Q: The target is pseudouridine synthase from Lactobacillales.

Target sequence: MAQLERLQKRIAQAGVASRRKAEEMIVNGQVKVNGKIITKLGKKVSSDDIVYVDNKKINEESFEYYLLNKPAGYVSSNRSYPNQPSVIELIKTKTRIFSVGRLDQDTTGVLLLTNDGELTQKLTHPKHRIKRTYAAWVKGIVNEDELEQLTKPIRFDGEIYFPQAARILKVDQKRQESLIEITIAEGKNHEIKKILDFIGHPVIKLNRDMFDGITIGNLKKGQYRALSEQEVEKIKR

Starting binder sequence: DEYERIRREHDERAAEYERVKRELAELYDRLAQALSDGDSKRQRYRNAVDSPEFQELLARYEEAGERSYEALLAYLAAQ

A: All structures and binding changes here are computed predictions, not experimental observations.

Q: The binder's R42, in helix 2, rests against the target's Q149. Would R42S be an upgrade for binding?

A: No, the prediction is more of a wash. Serine hydrogen-bonds to Q149 and touches the target's F198, while the binder's R46 also meets Q149. The long, charged side chain seems dispensable. The starting design remains the running best.

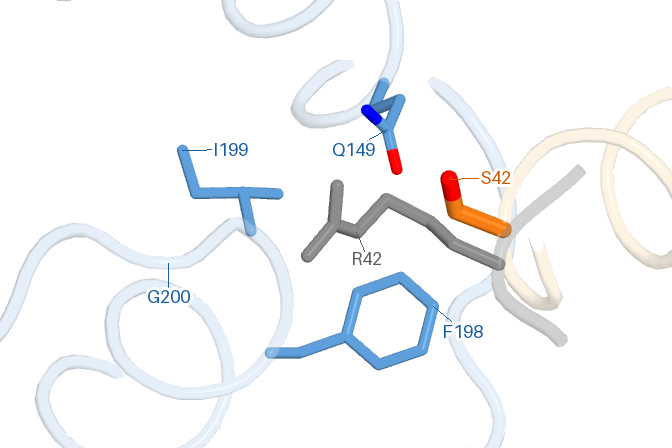
R42S beside target Q149, F198, I199 and G200, with the old side chain gray, the new one orange and target residues blue. These views use one predicted model apiece and draw its polar contacts as dashes; the text goes by what most predictions agree on, which may be fewer bonds.

Q: The binder's Y61, in helix 3, lies against the target's F162. Should I expect Y61Q to leave binding intact, or change it?

A: Expect a change for the worse. The mutant cannot be placed reliably on the target, so its contacts are unknown. Glutamine is probably a poor substitute for an aromatic ring against phenylalanine. Y61 stays.

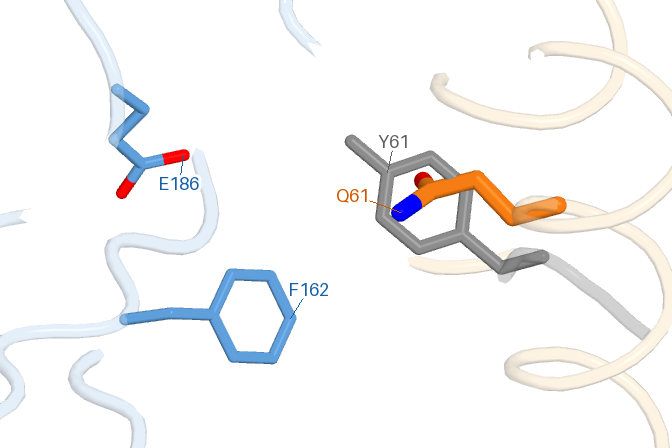
Y61Q with target F162 and E186.

Q: Farther along helix 3, the binder's E66 only grazes the target's K127. Does E66P cost us anything?

A: Yes, binding is predicted to weaken, and no trustworthy bound arrangement emerges. Proline lacks the backbone hydrogen that a helix needs, so distortion of helix 3 is a likelier cause than the loss of one faint contact. E66 is kept.

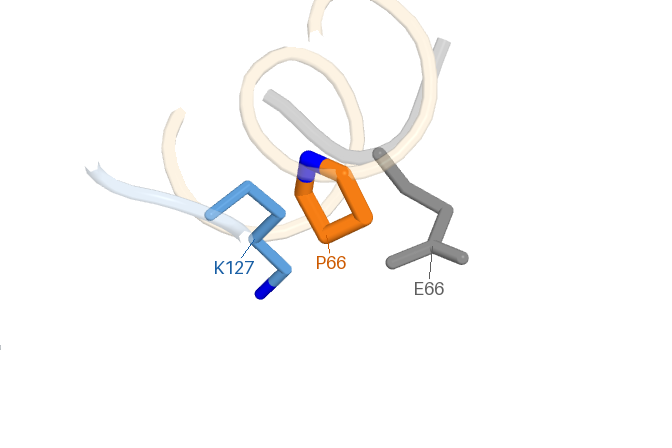
E66P, laid onto the earlier design's pose, near target K127.

Q: In helix 1, the binder's Y28 hydrogen-bonds to the backbone of the target's P153 and contacts P153, R155 and I160. Does the Y28M mutant bind more tightly or more loosely than the running best?

A: More tightly, as modelled. Methionine gives up the hydrogen bond but still lies against R155 and I160. A flexible, nonpolar chain may fit this surface more comfortably than a rigid ring. Y28M is carried forward as the running best.

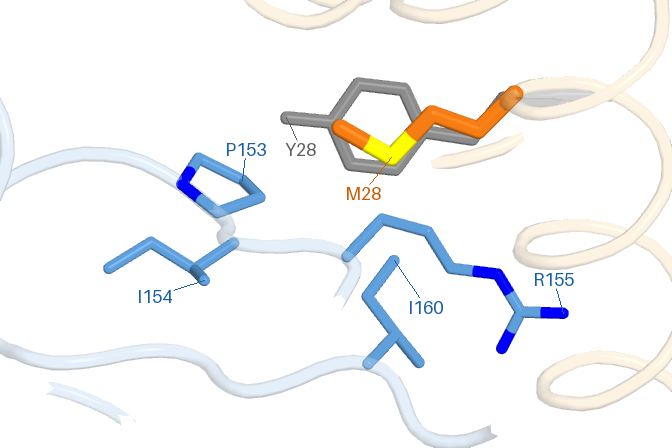
Y28M with target P153, I154, R155 and I160.

Q: The binder's G65, in helix 3, brushes the target's H125 and K127. Suppose it becomes serine, G65S. Is that an upgrade?

A: No, a predicted downgrade. Serine makes only glancing contact with those two residues and the target's P126. The contacts explain little, though there may be scant room for a polar side chain where the helix passes this loop. Glycine stays.

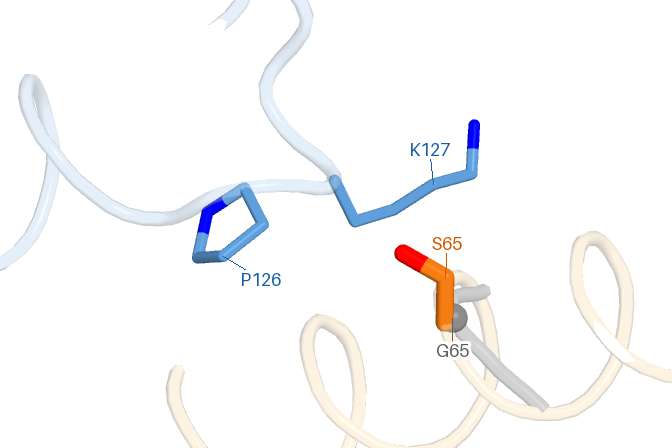
G65S near target P126 and K127.

Q: The binder's D29, in helix 1, forms a salt bridge with the target's R155. Should I expect D29E to change binding?

A: Yes, for the worse, the prediction says. The salt bridge survives, and the binder's A25, M28 and Y45 even gain contacts, but its K21 loses touch with the target's I160. The longer acid may nudge the helix out of position, though the contacts offer no clear cause. D29 is retained.

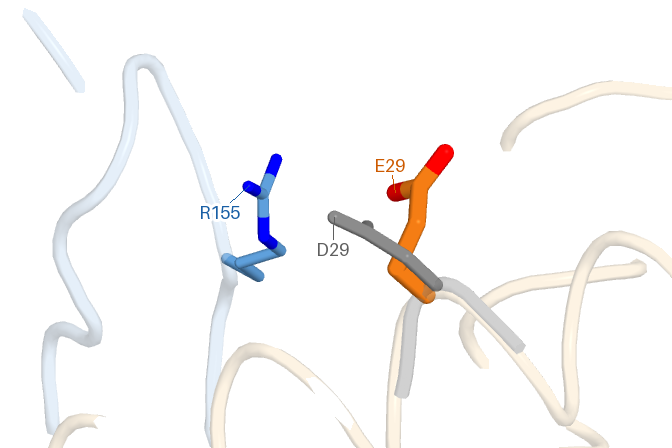
D29E with target R155.

Q: In helix 2, the binder's R46 forms a salt bridge with the target's D145, touches Q149 and sits near the like-charged K152. Does R46Q cost any binding?

A: Yes, a loss is predicted. Glutamine only skims the target's Q149 and F198, and far away the binder's Q79 loses a backbone hydrogen bond to the target's R6. Attraction to the acidic D145 may outweigh repulsion from K152. R46 stays.

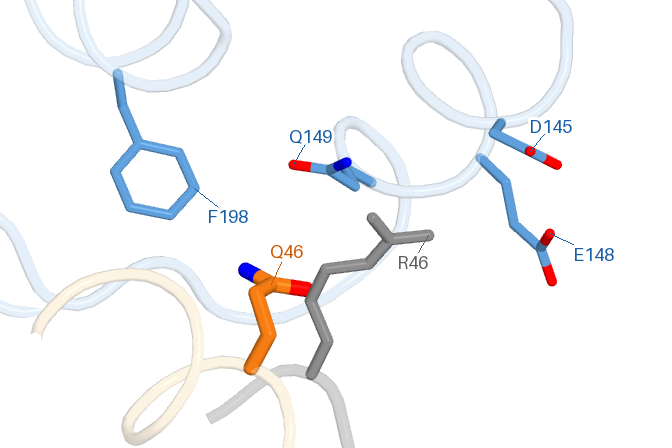
R46Q with target D145, E148, Q149 and F198.

Q: That Q79, at the binder's tail, has only its backbone hydrogen bond to the target's R6. Is binding tighter or looser with Q79L?

A: Neither; it is predicted to bind about as well. Leucine nestles against the target's R6, Q8, K9 and R19, and the binder's Y3 and A78 gain contacts. However, its Y75 and L76 lose their backbone hydrogen bonds to R19. The gains and losses appear to cancel, and the running best is unchanged.

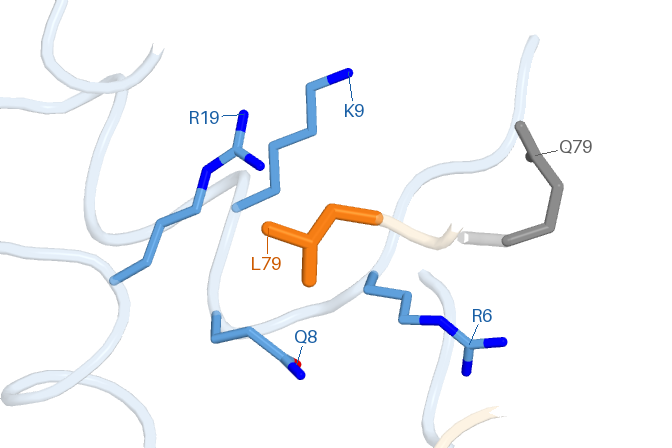
Q79L, with the old binder laid onto the new pose, among target R6, Q8, K9 and R19.

Q: The binder's Y75, late in helix 3, lies against the target's R19 and E23, hydrogen-bonding to E23 and, through its backbone, to R19. Would Y75T be an upgrade?

A: No, a large predicted downgrade, with no dependable placement on the target. Threonine keeps a hydroxyl, but it probably cannot reach E23 or replace the ring's broad surface. It is also less comfortable in a helix. Y75 is kept.

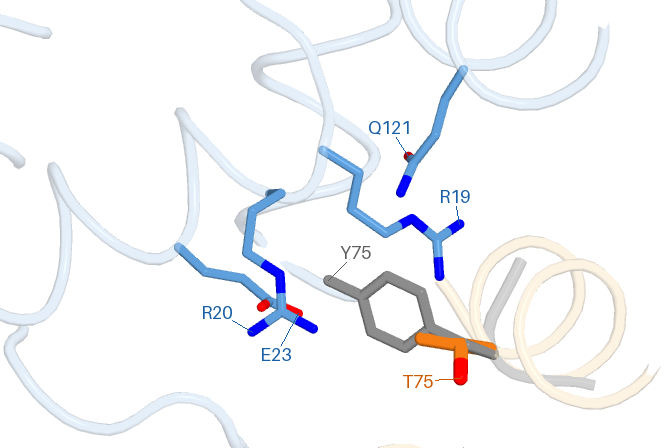
Y75T, laid onto the earlier design's pose, with target R19, R20, E23 and Q121.

Q: The binder's R7, in helix 1, forms a salt bridge with the target's E23, touches L41 and lies near the like-charged R20. Should R7Q leave binding intact?

A: No, expect it to worsen. Glutamine holds no lasting contact with the target. The binder's Y3, D11 and A25 also lose links to the target's Q8, R20 and I160, respectively. The bridge to E23 may steady the whole helix, so R7 stays.

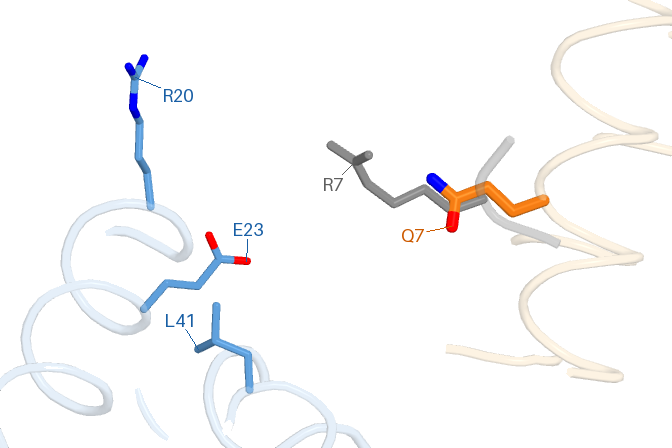
R7Q with target R20, E23 and L41.

Q: In helix 2, the binder's Y45 leans on the target's R155. Does Y45Q cost us anything?

A: No, it gains binding in the prediction. Glutamine keeps that contact, hydrogen-bonds to the backbone of R155 and touches the target's F198. The binder's D29 also settles against R155. An amide seems well suited to the exposed backbone of this target strand. Y45Q joins Y28M in the running best.

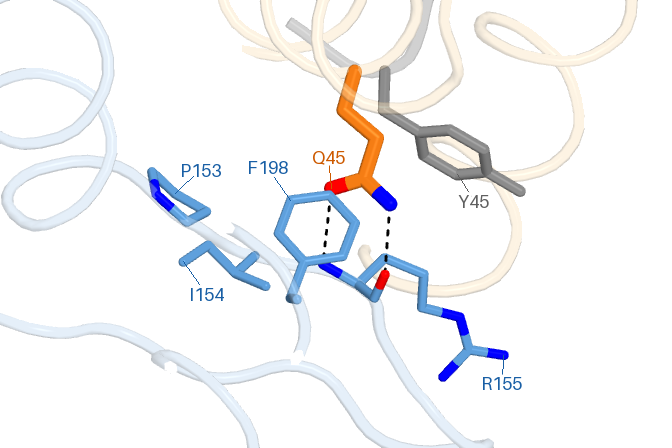
Y45Q with target P153, I154, R155 and F198.

Q: In this running best, the binder's R46 only brushes the target's D145 and Q149. Does R46H bind more tightly or more loosely?

A: More loosely, as computed, even though histidine touches the target's K152 and hydrogen-bonds to it. Like glutamine, histidine is shorter than arginine and largely uncharged. Both results suggest that a long, positive side chain suits this acidic neighborhood, even without a firm salt bridge. R46 remains.

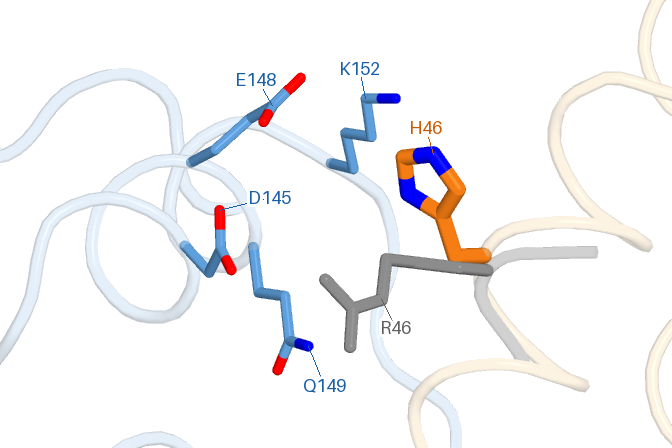
R46H with target D145, E148, Q149 and K152.

Q: The binder's R42 now rests against the target's Q149 and F198. Suppose we swap in R42N. Is that an upgrade?

A: No, it is predicted to be a wash. Asparagine keeps both contacts and hydrogen-bonds to Q149, while the binder's Y17 picks up the target's H125. As with serine, a smaller polar residue seems to serve about as well here. The running best keeps R42.

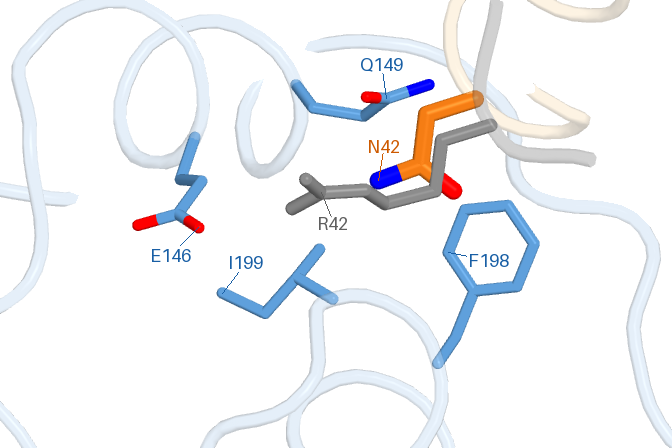
R42N with target E146, Q149, F198 and I199.

Q: The binder's Y69, in helix 3, touches the target's H128 and hydrogen-bonds to it. Should I expect Y69W to leave binding intact, or change it?

A: Expect a change for the better. Tryptophan leaves H128 and spreads across the target's K122, H125, K127 and R129. Its larger ring plausibly suits the long hydrocarbon stems and positive charges of lysine and arginine, repaying the lost hydrogen bond. Y69W is carried into the running best.

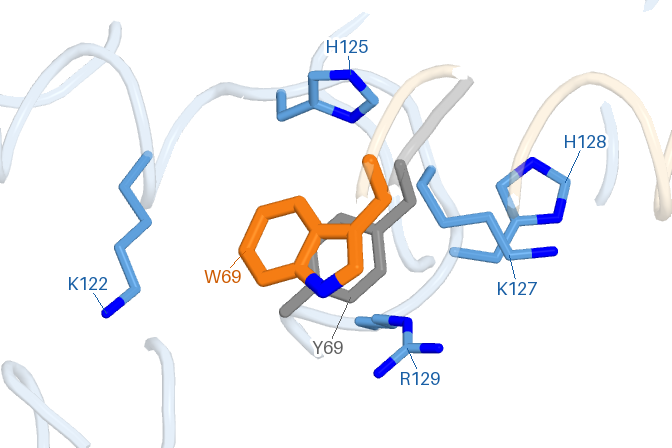
Y69W with target K122, H125, K127, H128 and R129.

Q: Early in helix 3, the binder's F54 sits against the target's P153. Does F54T cost us anything?

A: Yes, the predicted loss is large. Threonine keeps no stable contact with the target. The binder's L58 takes up P153, and its E62 and W69 gain contacts with the target's R129 and H128, without making up the difference. Aromatic rings stack well on proline, and this one may also brace the binder's own helices. F54 stays.

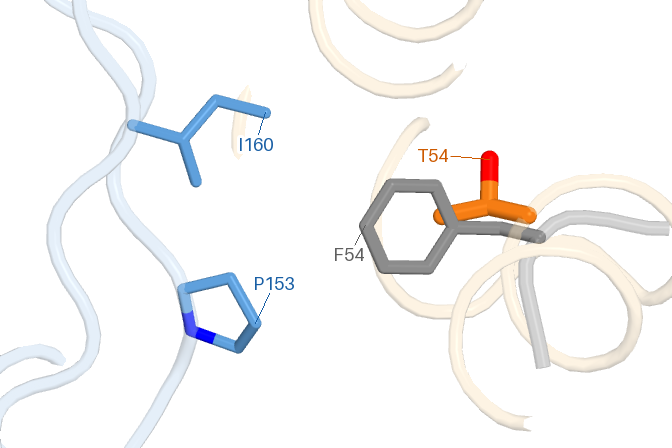
F54T with target P153 and I160.

Q: Which design is best overall?

A: The one combining Y28M, Y45Q and Y69W. It is predicted to bind far better than the starting design, with a confidently modelled interface.

Final binder sequence: DEYERIRREHDERAAEYERVKRELAELMDRLAQALSDGDSKRQRQRNAVDSPEFQELLARYEEAGERSWEALLAYLAAQ

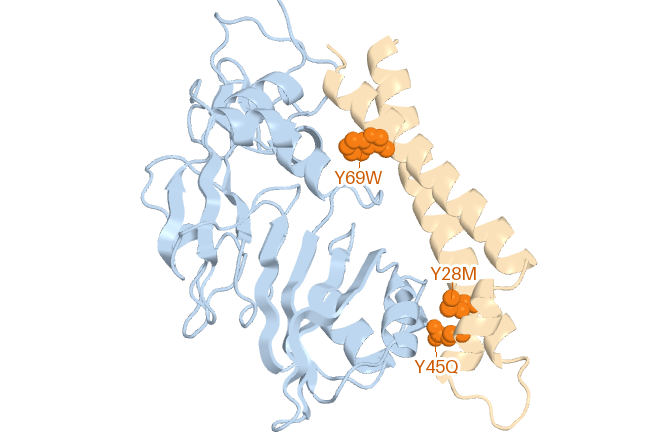
The final complex, with the target pale blue, the binder pale orange and side chains that differ from the start as orange spheres.

Q: What does this target want from a binder?

A: The predictions favor aromatic rings at binder positions 54, 61 and 75, facing the target's P153, F162 and R19/E23, respectively. Replacing F54 or Y75 with threonine is especially costly. They also favor tryptophan at 69, across the target's basic stretch from K122 to R129. Around the target's R155, they prefer slimmer side chains to tyrosine: methionine at binder position 28, and glutamine at 45 to engage the target's backbone.

Among the charges, the predictions favor arginine at binder position 7 for the target's E23, arginine at 46 for D145 and E148, and aspartate over glutamate at 29 for R155. Binder positions 42 and 79 tolerate the mutations tried. Proline at 66 and serine in place of glycine at 65 look best avoided. An added hydrogen bond is no guarantee of better predicted binding, and two of the three favorable mutations give one up.